Target: Isochorismatase from *Desulfovibrio* (the sequence may be one domain of it): MKLFTTCVMACLLLFAPHAATAEYRDILQEWGAVQVPEKPPVQAVSVDHSTTALLILDIEELTCNEERRPRCLETVPRIEALMRKARNAGMPVIYSLTTRGTRESILPPVTPRQIDPVVQSSVDKFFNTPLAAILDDMRIKAVIVTGTAAHGAVLHTATGAAQRGLQVILPVDALSASSLYIEQAAVWLLHTGPATSQRLILTRTADISVQ
Starting design, a nanobody and the first reference: QVQLVESGGGPVEAGGSLRLSCAASGRTASKLTMAWFRQAPGKEREFLSVLFSWSDTPSIADSVKGRFTMSRDPAKITVYLQMNGLKPEDTAVYYCAAVPRLRPGSPDIDDLFDDWGQGTQVTVSS

Co-folded model of the target and the binder:
Amino acid sequence: MKLFTTCVMACLLLFAPHAATAEYRDILQEWGAVQVPEKPPVQAVSVDHSTTALLILDIEELTCNEERRPRCLETVPRIEALMRKARNAGMPVIYSLTTRGTRESILPPVTPRQIDPVVQSSVDKFFNTPLAAILDDMRIKAVIVTGTAAHGAVLHTATGAAQRGLQVILPVDALSASSLYIEQAAVWLLHTGPATSQRLILTRTADISVQ
Amino acid sequence: QVQLVESGGGPVEAGGSLRLSCAASGRTASKLTMAWFRQAPGKEREFLSVLFSWSDTPSIADSVKGRFTMSRDPAKITVYLQMNGLKPEDTAVYYCAAVPRLRPGSPDIDDLFDDWGQGTQVTVSS
Repeated sequence: MKLFTTCVMACLLLFAPHAATAEYRDILQEWGAVQVPEKPPVQAVSVDHSTTALLILDIEELTCNEERRPRCLETVPRIEALMRKARNAGMPVIYSLTTRGTRESILPPVTPRQIDPVVQSSVDKFFNTPLAAILDDMRIKAVIVTGTAAHGAVLHTATGAAQRGLQVILPVDALSASSLYIEQAAVWLLHTGPATSQRLILTRTADISVQ
Repeated sequence: QVQLVESGGGPVEAGGSLRLSCAASGRTASKLTMAWFRQAPGKEREFLSVLFSWSDTPSIADSVKGRFTMSRDPAKITVYLQMNGLKPEDTAVYYCAAVPRLRPGSPDIDDLFDDWGQGTQVTVSS
């Protein structure tokens, strides 16, 4: 009985060293082994209406519809509620458009007023737009970033704001993409990113109070 | 505080054109956000257009889009309202308004502007 146990143990040891000599595998080779990280915490936040702006990014007929991004439509009532809170407190609301968008293509629940600033760019809403100048003129120190897509306008504009020294407030129920993986990845990158992690607050629209 | 003086109003025939001017004076060390409004007899004041301090591209109200446009002179102290294809319903007193720093969170757009001109009359005959 002990000889058979020793033989089985020796056979297992003979195969173990060769399995331990794994070579480097690139991320596509490791793809199926990647584990989902623990969800980041959210927190309630109070913002100062005089130094904070609400950004509503690319909420348009073409980007935010049942066919392309049904989850974007779910965010619209939440963004609308936050917009109303911002306006009632005197906090600026700033919009963006995709390169094909117009002011009229913005979904009715979040319609800009004529005096609300609107900028237009393909992805990063700071790139080749007056957005930085607008925020400086208004003395903004923090931005609440909402809209679509999570890995496009939201990710790049939030990163651009953080790199400019702004506090970034990200309500996780006010961003969307075509898949949960994209939404999760965008939130994770902002949460852990070297440009964003120190300036990011994750929250929900209902947990933002405007002072 | 700035003083705003509108000019260029007057009578015009339907289909005609007018160019209104608004000159700002006083403490204007930087570009202002400036807007045009109008008020017809017995009506509430109507927003027409705005030029933000950070832009030379105006935002124009839907009611006059395609007929009216707004611009700023190179010295940045005078704004213009170009009105084309004028109709009798365009008859109103036209006002210029200004603010150094816009905070667009107020429910009432009129309350966003600190300084107002006295207005200039535009009368469009049929």

No binder described here was ever made or assayed; the structures and the effects on binding are all computed. Residues are numbered sequentially along each chain as shown.

The first step combined two mutations, S59->N in CDR2 and L102->F in CDR3, and the pair outperformed the reference in silico. N59 kept the side-chain hydrogen bond that S59 had made to the backbone of the target's Q114. At 102, leucine had only grazed the target's I115 and M138, while phenylalanine lay firmly against I115 and P117. The binder's R103 also gained a hydrogen bond to the backbone of the target's H49 and contact with P92. The larger aromatic ring probably suits this greasy patch, though the two mutations were not separated. The double mutant became the reference.

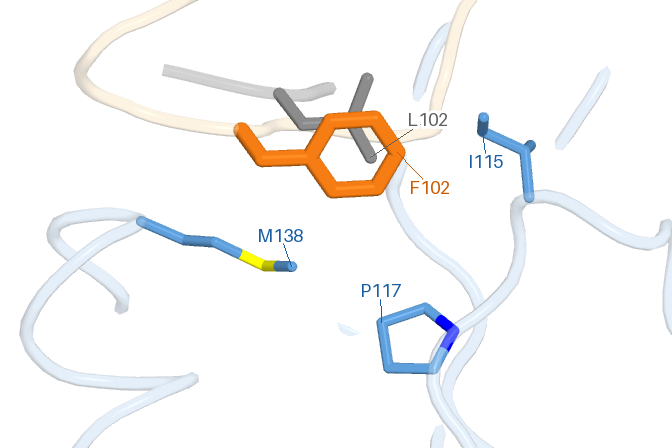
L102->F near the target's I115, P117 and M138, with the old side chain in gray, the new one in orange and the target's residues in blue. Only one of the repeated predictions is pictured each time, with dashes for its possible hydrogen bonds; the text follows the consensus of the predictions, so the two can differ.

Next came F102->N and S106->F, both in CDR3. The combination was predicted to bind far worse, and the reference stayed. Before the change, F102 rested against the target's I115 and P117, and the backbone of S106 hydrogen-bonded to the target's R113. The variant could not be placed reliably on the target, so its new contacts cannot be read. A polar asparagine is a poor replacement for an aromatic ring against I115 and P117, which may be part of the problem, but S106->F could also have contributed.

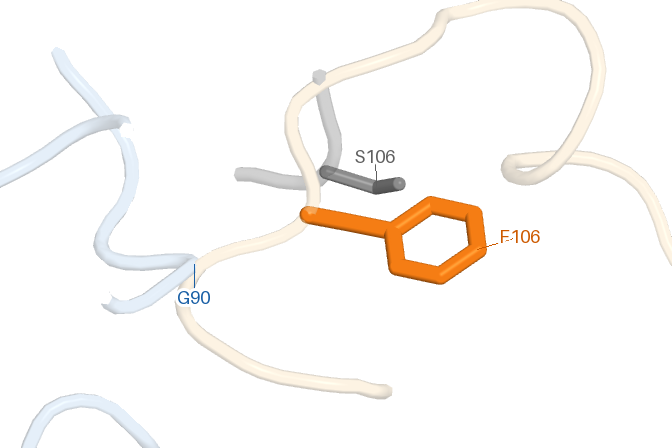
S106->F beside the target's G90, with the variant laid onto the earlier design's pose.

The following step put tryptophan at two positions, F52->W in CDR2 and R101->W in CDR3. It underperformed by a wide margin in silico and was dropped. F52 had made only light contact with the target's I115 and P117. R101 had lain along D137 and R139, with its positive charge close to the like charge of R139. No dependable pose came back for the variant. Tryptophan at 101 removes a positive charge next to the acidic D137, a plausible cost, but the pair leaves open which mutation did the damage.

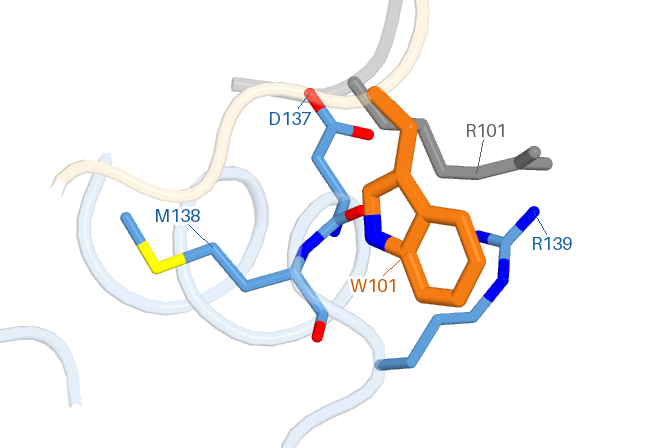
R101->W near the target's D137, M138 and R139.

L112->Y, in CDR3, was tested alone and came out level with the reference in silico, so it was not carried forward. The leucine had been in contact with the target's I115. Tyrosine held that contact and added a hydrogen bond to the target's R113. Meanwhile, the backbone of the binder's P104 lost its own hydrogen bond to R113. One polar contact may simply have been traded for another.

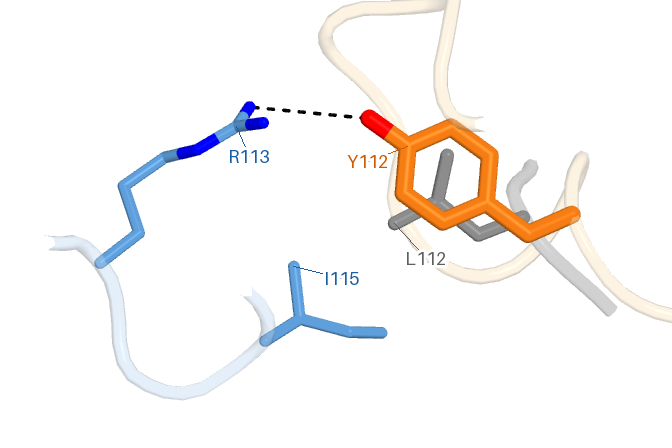
L112->Y near the target's R113 and I115.

P104->Y and I109->P, again in CDR3, were then made together, and the result was predicted to bind far worse than the reference, which was kept. P104 had touched the target's P92, P117 and M138 and made a backbone hydrogen bond to R113. I109 had sat against I115. The variant had no trustworthy pose. Proline is more rigid than isoleucine and tyrosine much bulkier than proline, so either swap could have disturbed the loop; the contacts do not say which.

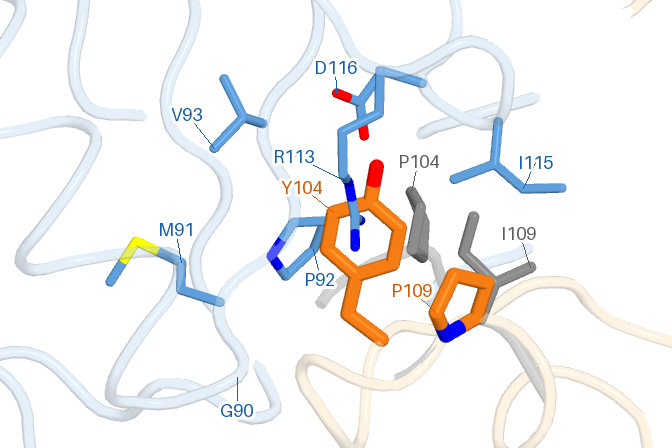
P104->Y and I109->P among the target's G90, M91, P92, V93, R113, I115 and D116, laid onto the earlier design's pose.

With P100->M and G105->T, two more CDR3 mutations, the design outperformed the reference in silico and replaced it. Neither new side chain explains this directly. M100 grazed the target's D137 just as P100 had, and T105 touched only G90, where G105 had brushed several residues from R87 to R113. The differences lay next door: the binder's R101 formed a salt bridge with D137, and the backbone of F102 hydrogen-bonded to the same residue, while the binder's R103 let go of P92. The added charge pairing may have helped, but credit cannot be divided between the two mutations.

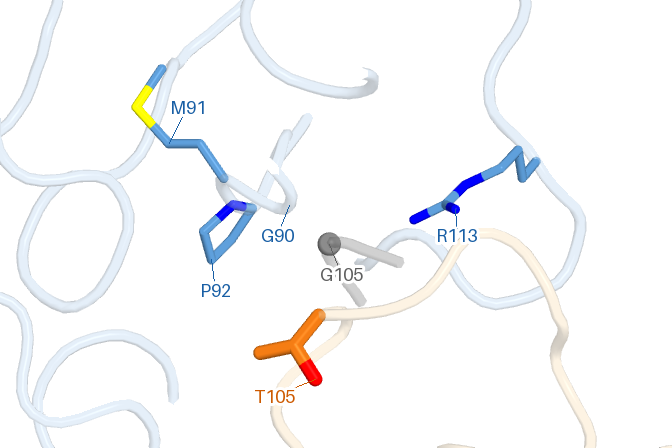
G105->T near the target's G90, M91, P92 and R113.

V50->I and F52->L changed two neighbouring CDR2 positions, and the pair was predicted to bind much worse, so the reference stood. I50 made fuller contact with the target's I115 than V50 had. L52, however, kept no steady contact, whereas F52 had rested against I115. In CDR3, the binder's R103 moved from M138 to P92, and P104 exchanged P92 for I115 and P117. The smaller, non-aromatic leucine probably could not replace the phenylalanine, and the gain at 50 did not compensate.

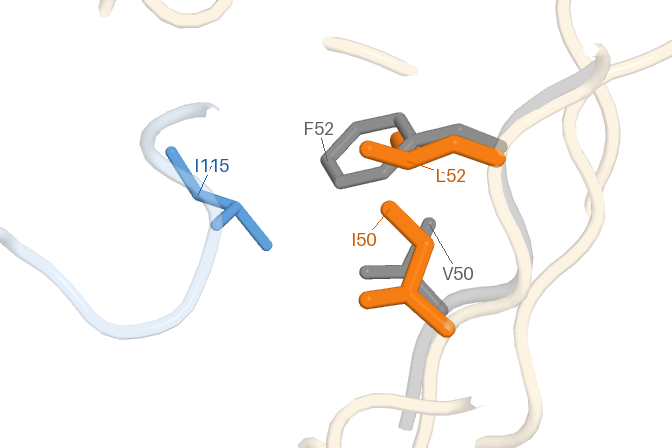
V50->I and F52->L around the target's I115.

Another CDR2 pair followed, W54->Y and N59->D. It underperformed heavily in silico and was rejected. W54 had covered the target's P117, P130 and I134; Y54 still reached P130 and I134 but lost P117. D59 gave up the hydrogen bond to the backbone of Q114 and formed a salt bridge with the target's R103 instead. Elsewhere, the binder's K65 lost its salt bridge with E104, and R101 lost the one with D137. Tyrosine's smaller ring system offers less greasy surface, a likely handicap, though the aspartate may share the blame.

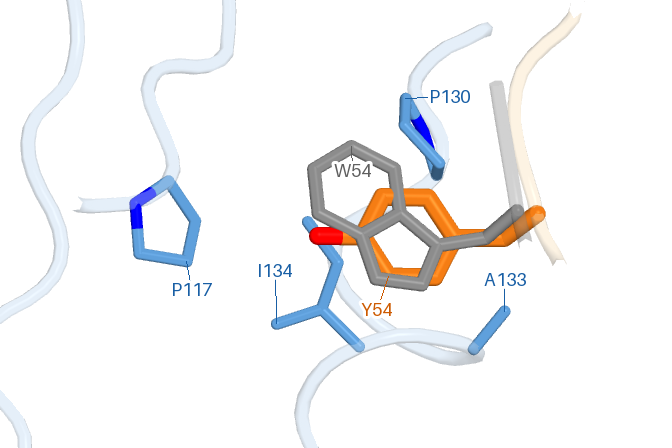
W54->Y near the target's P117, P130, A133 and I134.

F102->G tested one CDR3 position by itself and was predicted to bind far worse; the reference was retained. F102 had lain against the target's I115, and its backbone had hydrogen-bonded to D137. With glycine, the model no longer settled on a reliable pose. Since nothing else was changed, the loss belongs to this position. Glycine has no side chain to cover I115, and its flexibility may also loosen the loop.

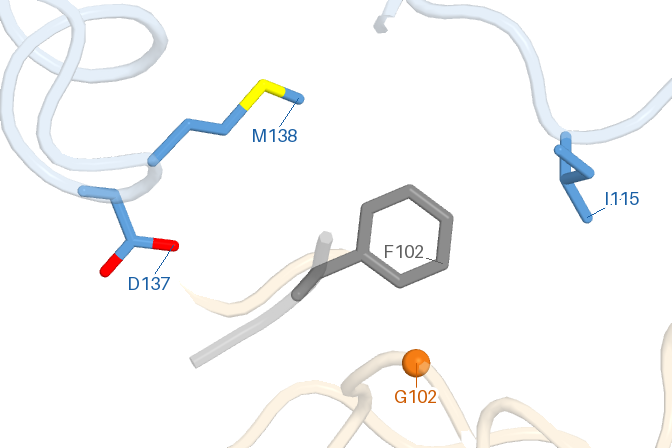
F102->G near the target's I115, D137 and M138, laid onto the earlier design's pose.

I109->V, a small trim in CDR3, matched the reference in silico and was not adopted. Both side chains sat against the target's I115. Valine is only slightly smaller and just as greasy, which fits the lack of any clear difference.

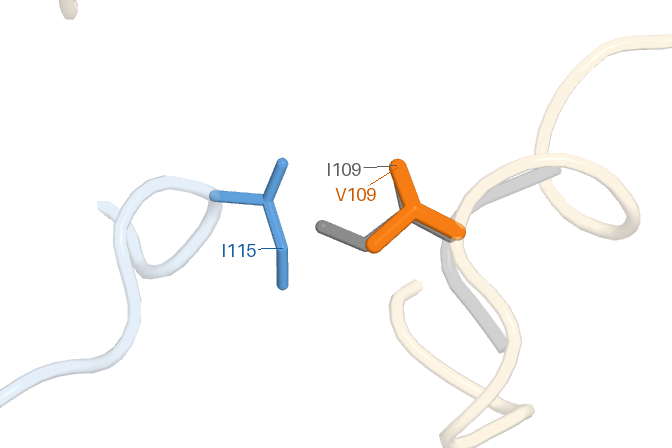
I109->V against the target's I115.

P107->S, also in CDR3, was likewise predicted to bind about as well as the reference, which did not change. Proline and serine both touched the target's R113 only lightly. The binder's R103 lost its contact with M138, with no visible penalty. A side chain with so little contact probably has little to lose.

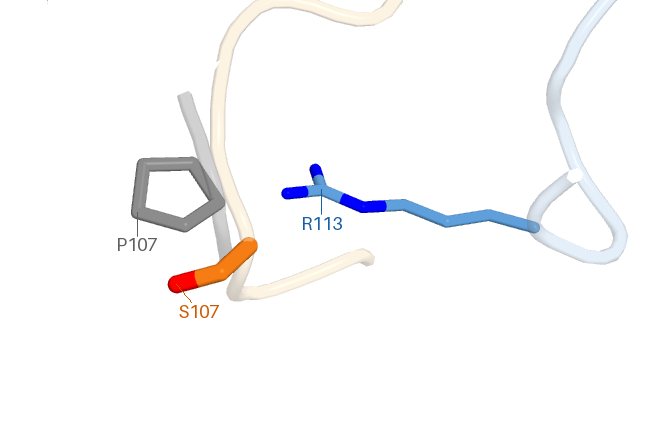
P107->S near the target's R113.

L112->Y was then tried again, now in the background carrying M100 and T105. This time it outperformed the reference in silico and was carried forward. As before, tyrosine kept the leucine's contact with the target's I115 and added a hydrogen bond to R113. Around it, V50 settled on I115, and F52 and F102 both reached P117, while R101 and F102 lost hydrogen bonds to D137. Tyrosine pairs a greasy ring with a polar hydroxyl, which suits a spot between I115 and R113; the changed surroundings may be why the benefit showed only here.

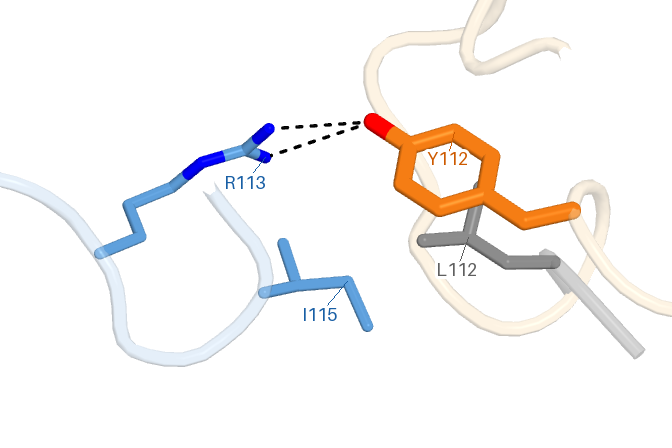
L112->Y near the target's R113 and I115, in the later background.

R101->K, in CDR3, was predicted to bind better than the reference and took its place. R101 had lain against the target's D137 and formed a salt bridge with it, but its charge was also close to that of R139. K101 stayed in contact with D137 without a salt bridge being modelled, and the clash of like charges was gone. Relief from that repulsion may have outweighed the lost pairing.

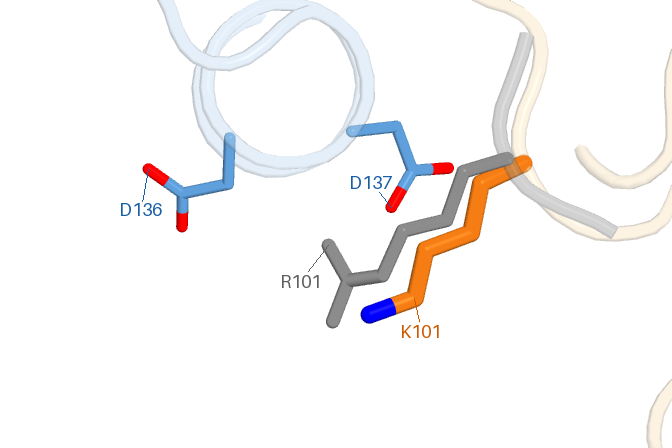
R101->K near the target's D136 and D137.

F52->V in CDR2 and P107->T in CDR3 were made together, and the design underperformed by a large margin in silico; the reference was kept. F52 had been resting against the target's I115 and P117, and P107 against G90. The variant had no dependable pose. Valine is much smaller than phenylalanine and would cover less of I115 and P117. The earlier tie for P107->S makes position 107 a less obvious culprit, but does not clear the threonine.

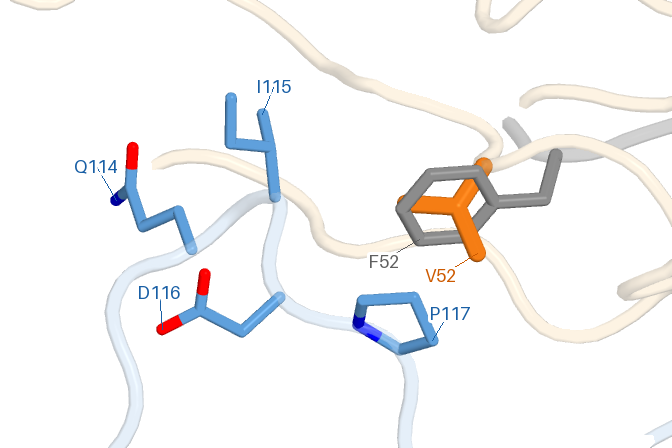
F52->V near the target's Q114, I115, D116 and P117.

R103->L and S106->L, both in CDR3, gave a variant predicted to bind far worse, and it was discarded. The binder's R103 had hydrogen-bonded to the backbone of the target's S50 and M138 and lain along M138 and R139, despite the like charge of R139. S106 had only skimmed G90. Again the pose was unreliable. Leucine cannot make the arginine's hydrogen bonds, the likeliest loss, although S106->L was not tested separately.

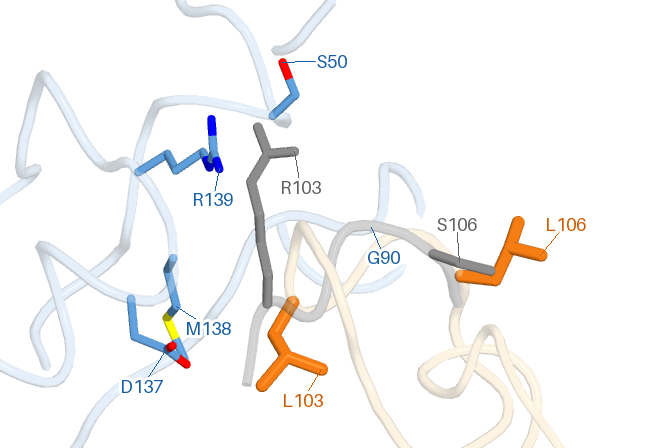
R103->L and S106->L near the target's S50, G90, D137, M138 and R139.

T105->R, in CDR3, outperformed the reference in silico and was adopted. Threonine and arginine showed the same contacts: a backbone hydrogen bond to the target's H49 and packing against S50. The only listed gain was at the binder's P107, which now touched A89. These contacts do not really account for the improvement.

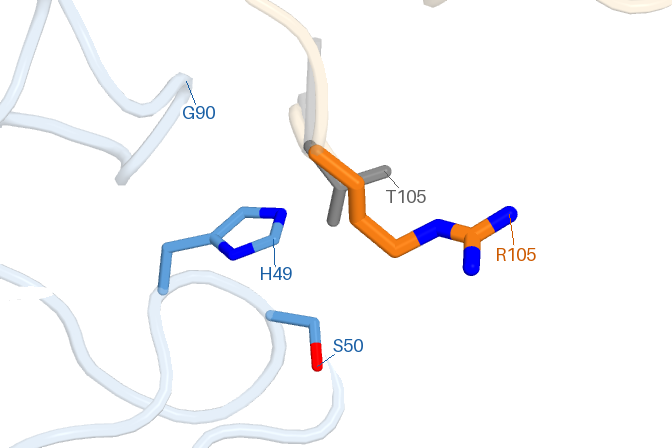
T105->R near the target's H49, S50 and G90.

That last variant is the overall best. It carries N59, M100, K101, F102, R105 and Y112, and is predicted to bind far better than the starting design.

Best design: QVQLVESGGGPVEAGGSLRLSCAASGRTASKLTMAWFRQAPGKEREFLSVLFSWSDTPNIADSVKGRFTMSRDPAKITVYLQMNGLKPEDTAVYYCAAVMKFRPRSPDIDDYFDDWGQGTQVTVSS

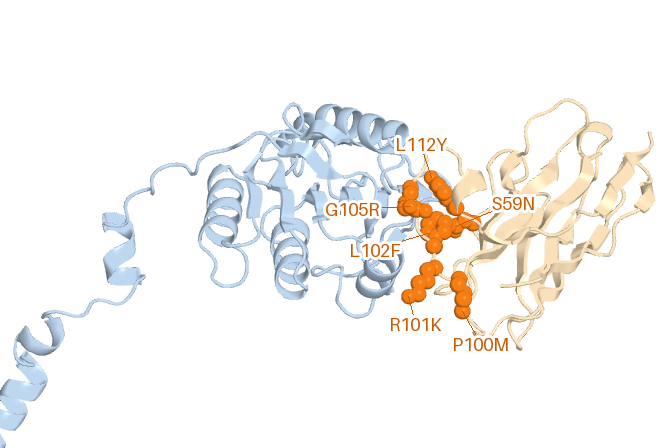
The whole complex of the best design, with the target in pale blue, the binder in pale orange and the side chains that differ from the start as orange spheres.

For this target, the predictions favor a greasy, largely aromatic binder surface centred on the target's I115 and P117. F102 has the clearest support, since glycine alone there was costly. Phenylalanine is also favored at 52: tryptophan, leucine and valine all came with large predicted losses, though always alongside a second mutation. W54 covers P117, P130 and I134 and looks worth keeping, with the same caveat. At 109, isoleucine and valine serve equally well against I115, while proline is best avoided. Tyrosine at 112 can satisfy both I115 and R113, but its benefit depended on the background.

Around that centre, polar and charged groups matter. Asparagine at 59 keeps a hydrogen bond to Q114, and K65 can pair with E104. Position 101, beside D137 and R139, favors lysine over arginine, and tryptophan is a risk. The binder's R103 and P104 are best left alone, as changes there came with large predicted losses, albeit in pairs. Position 105 accepts arginine, for reasons the contacts leave unclear, and 107 tolerates serine. Above all, the predictions advise against shrinking the aromatic side chains that cover I115 and P117.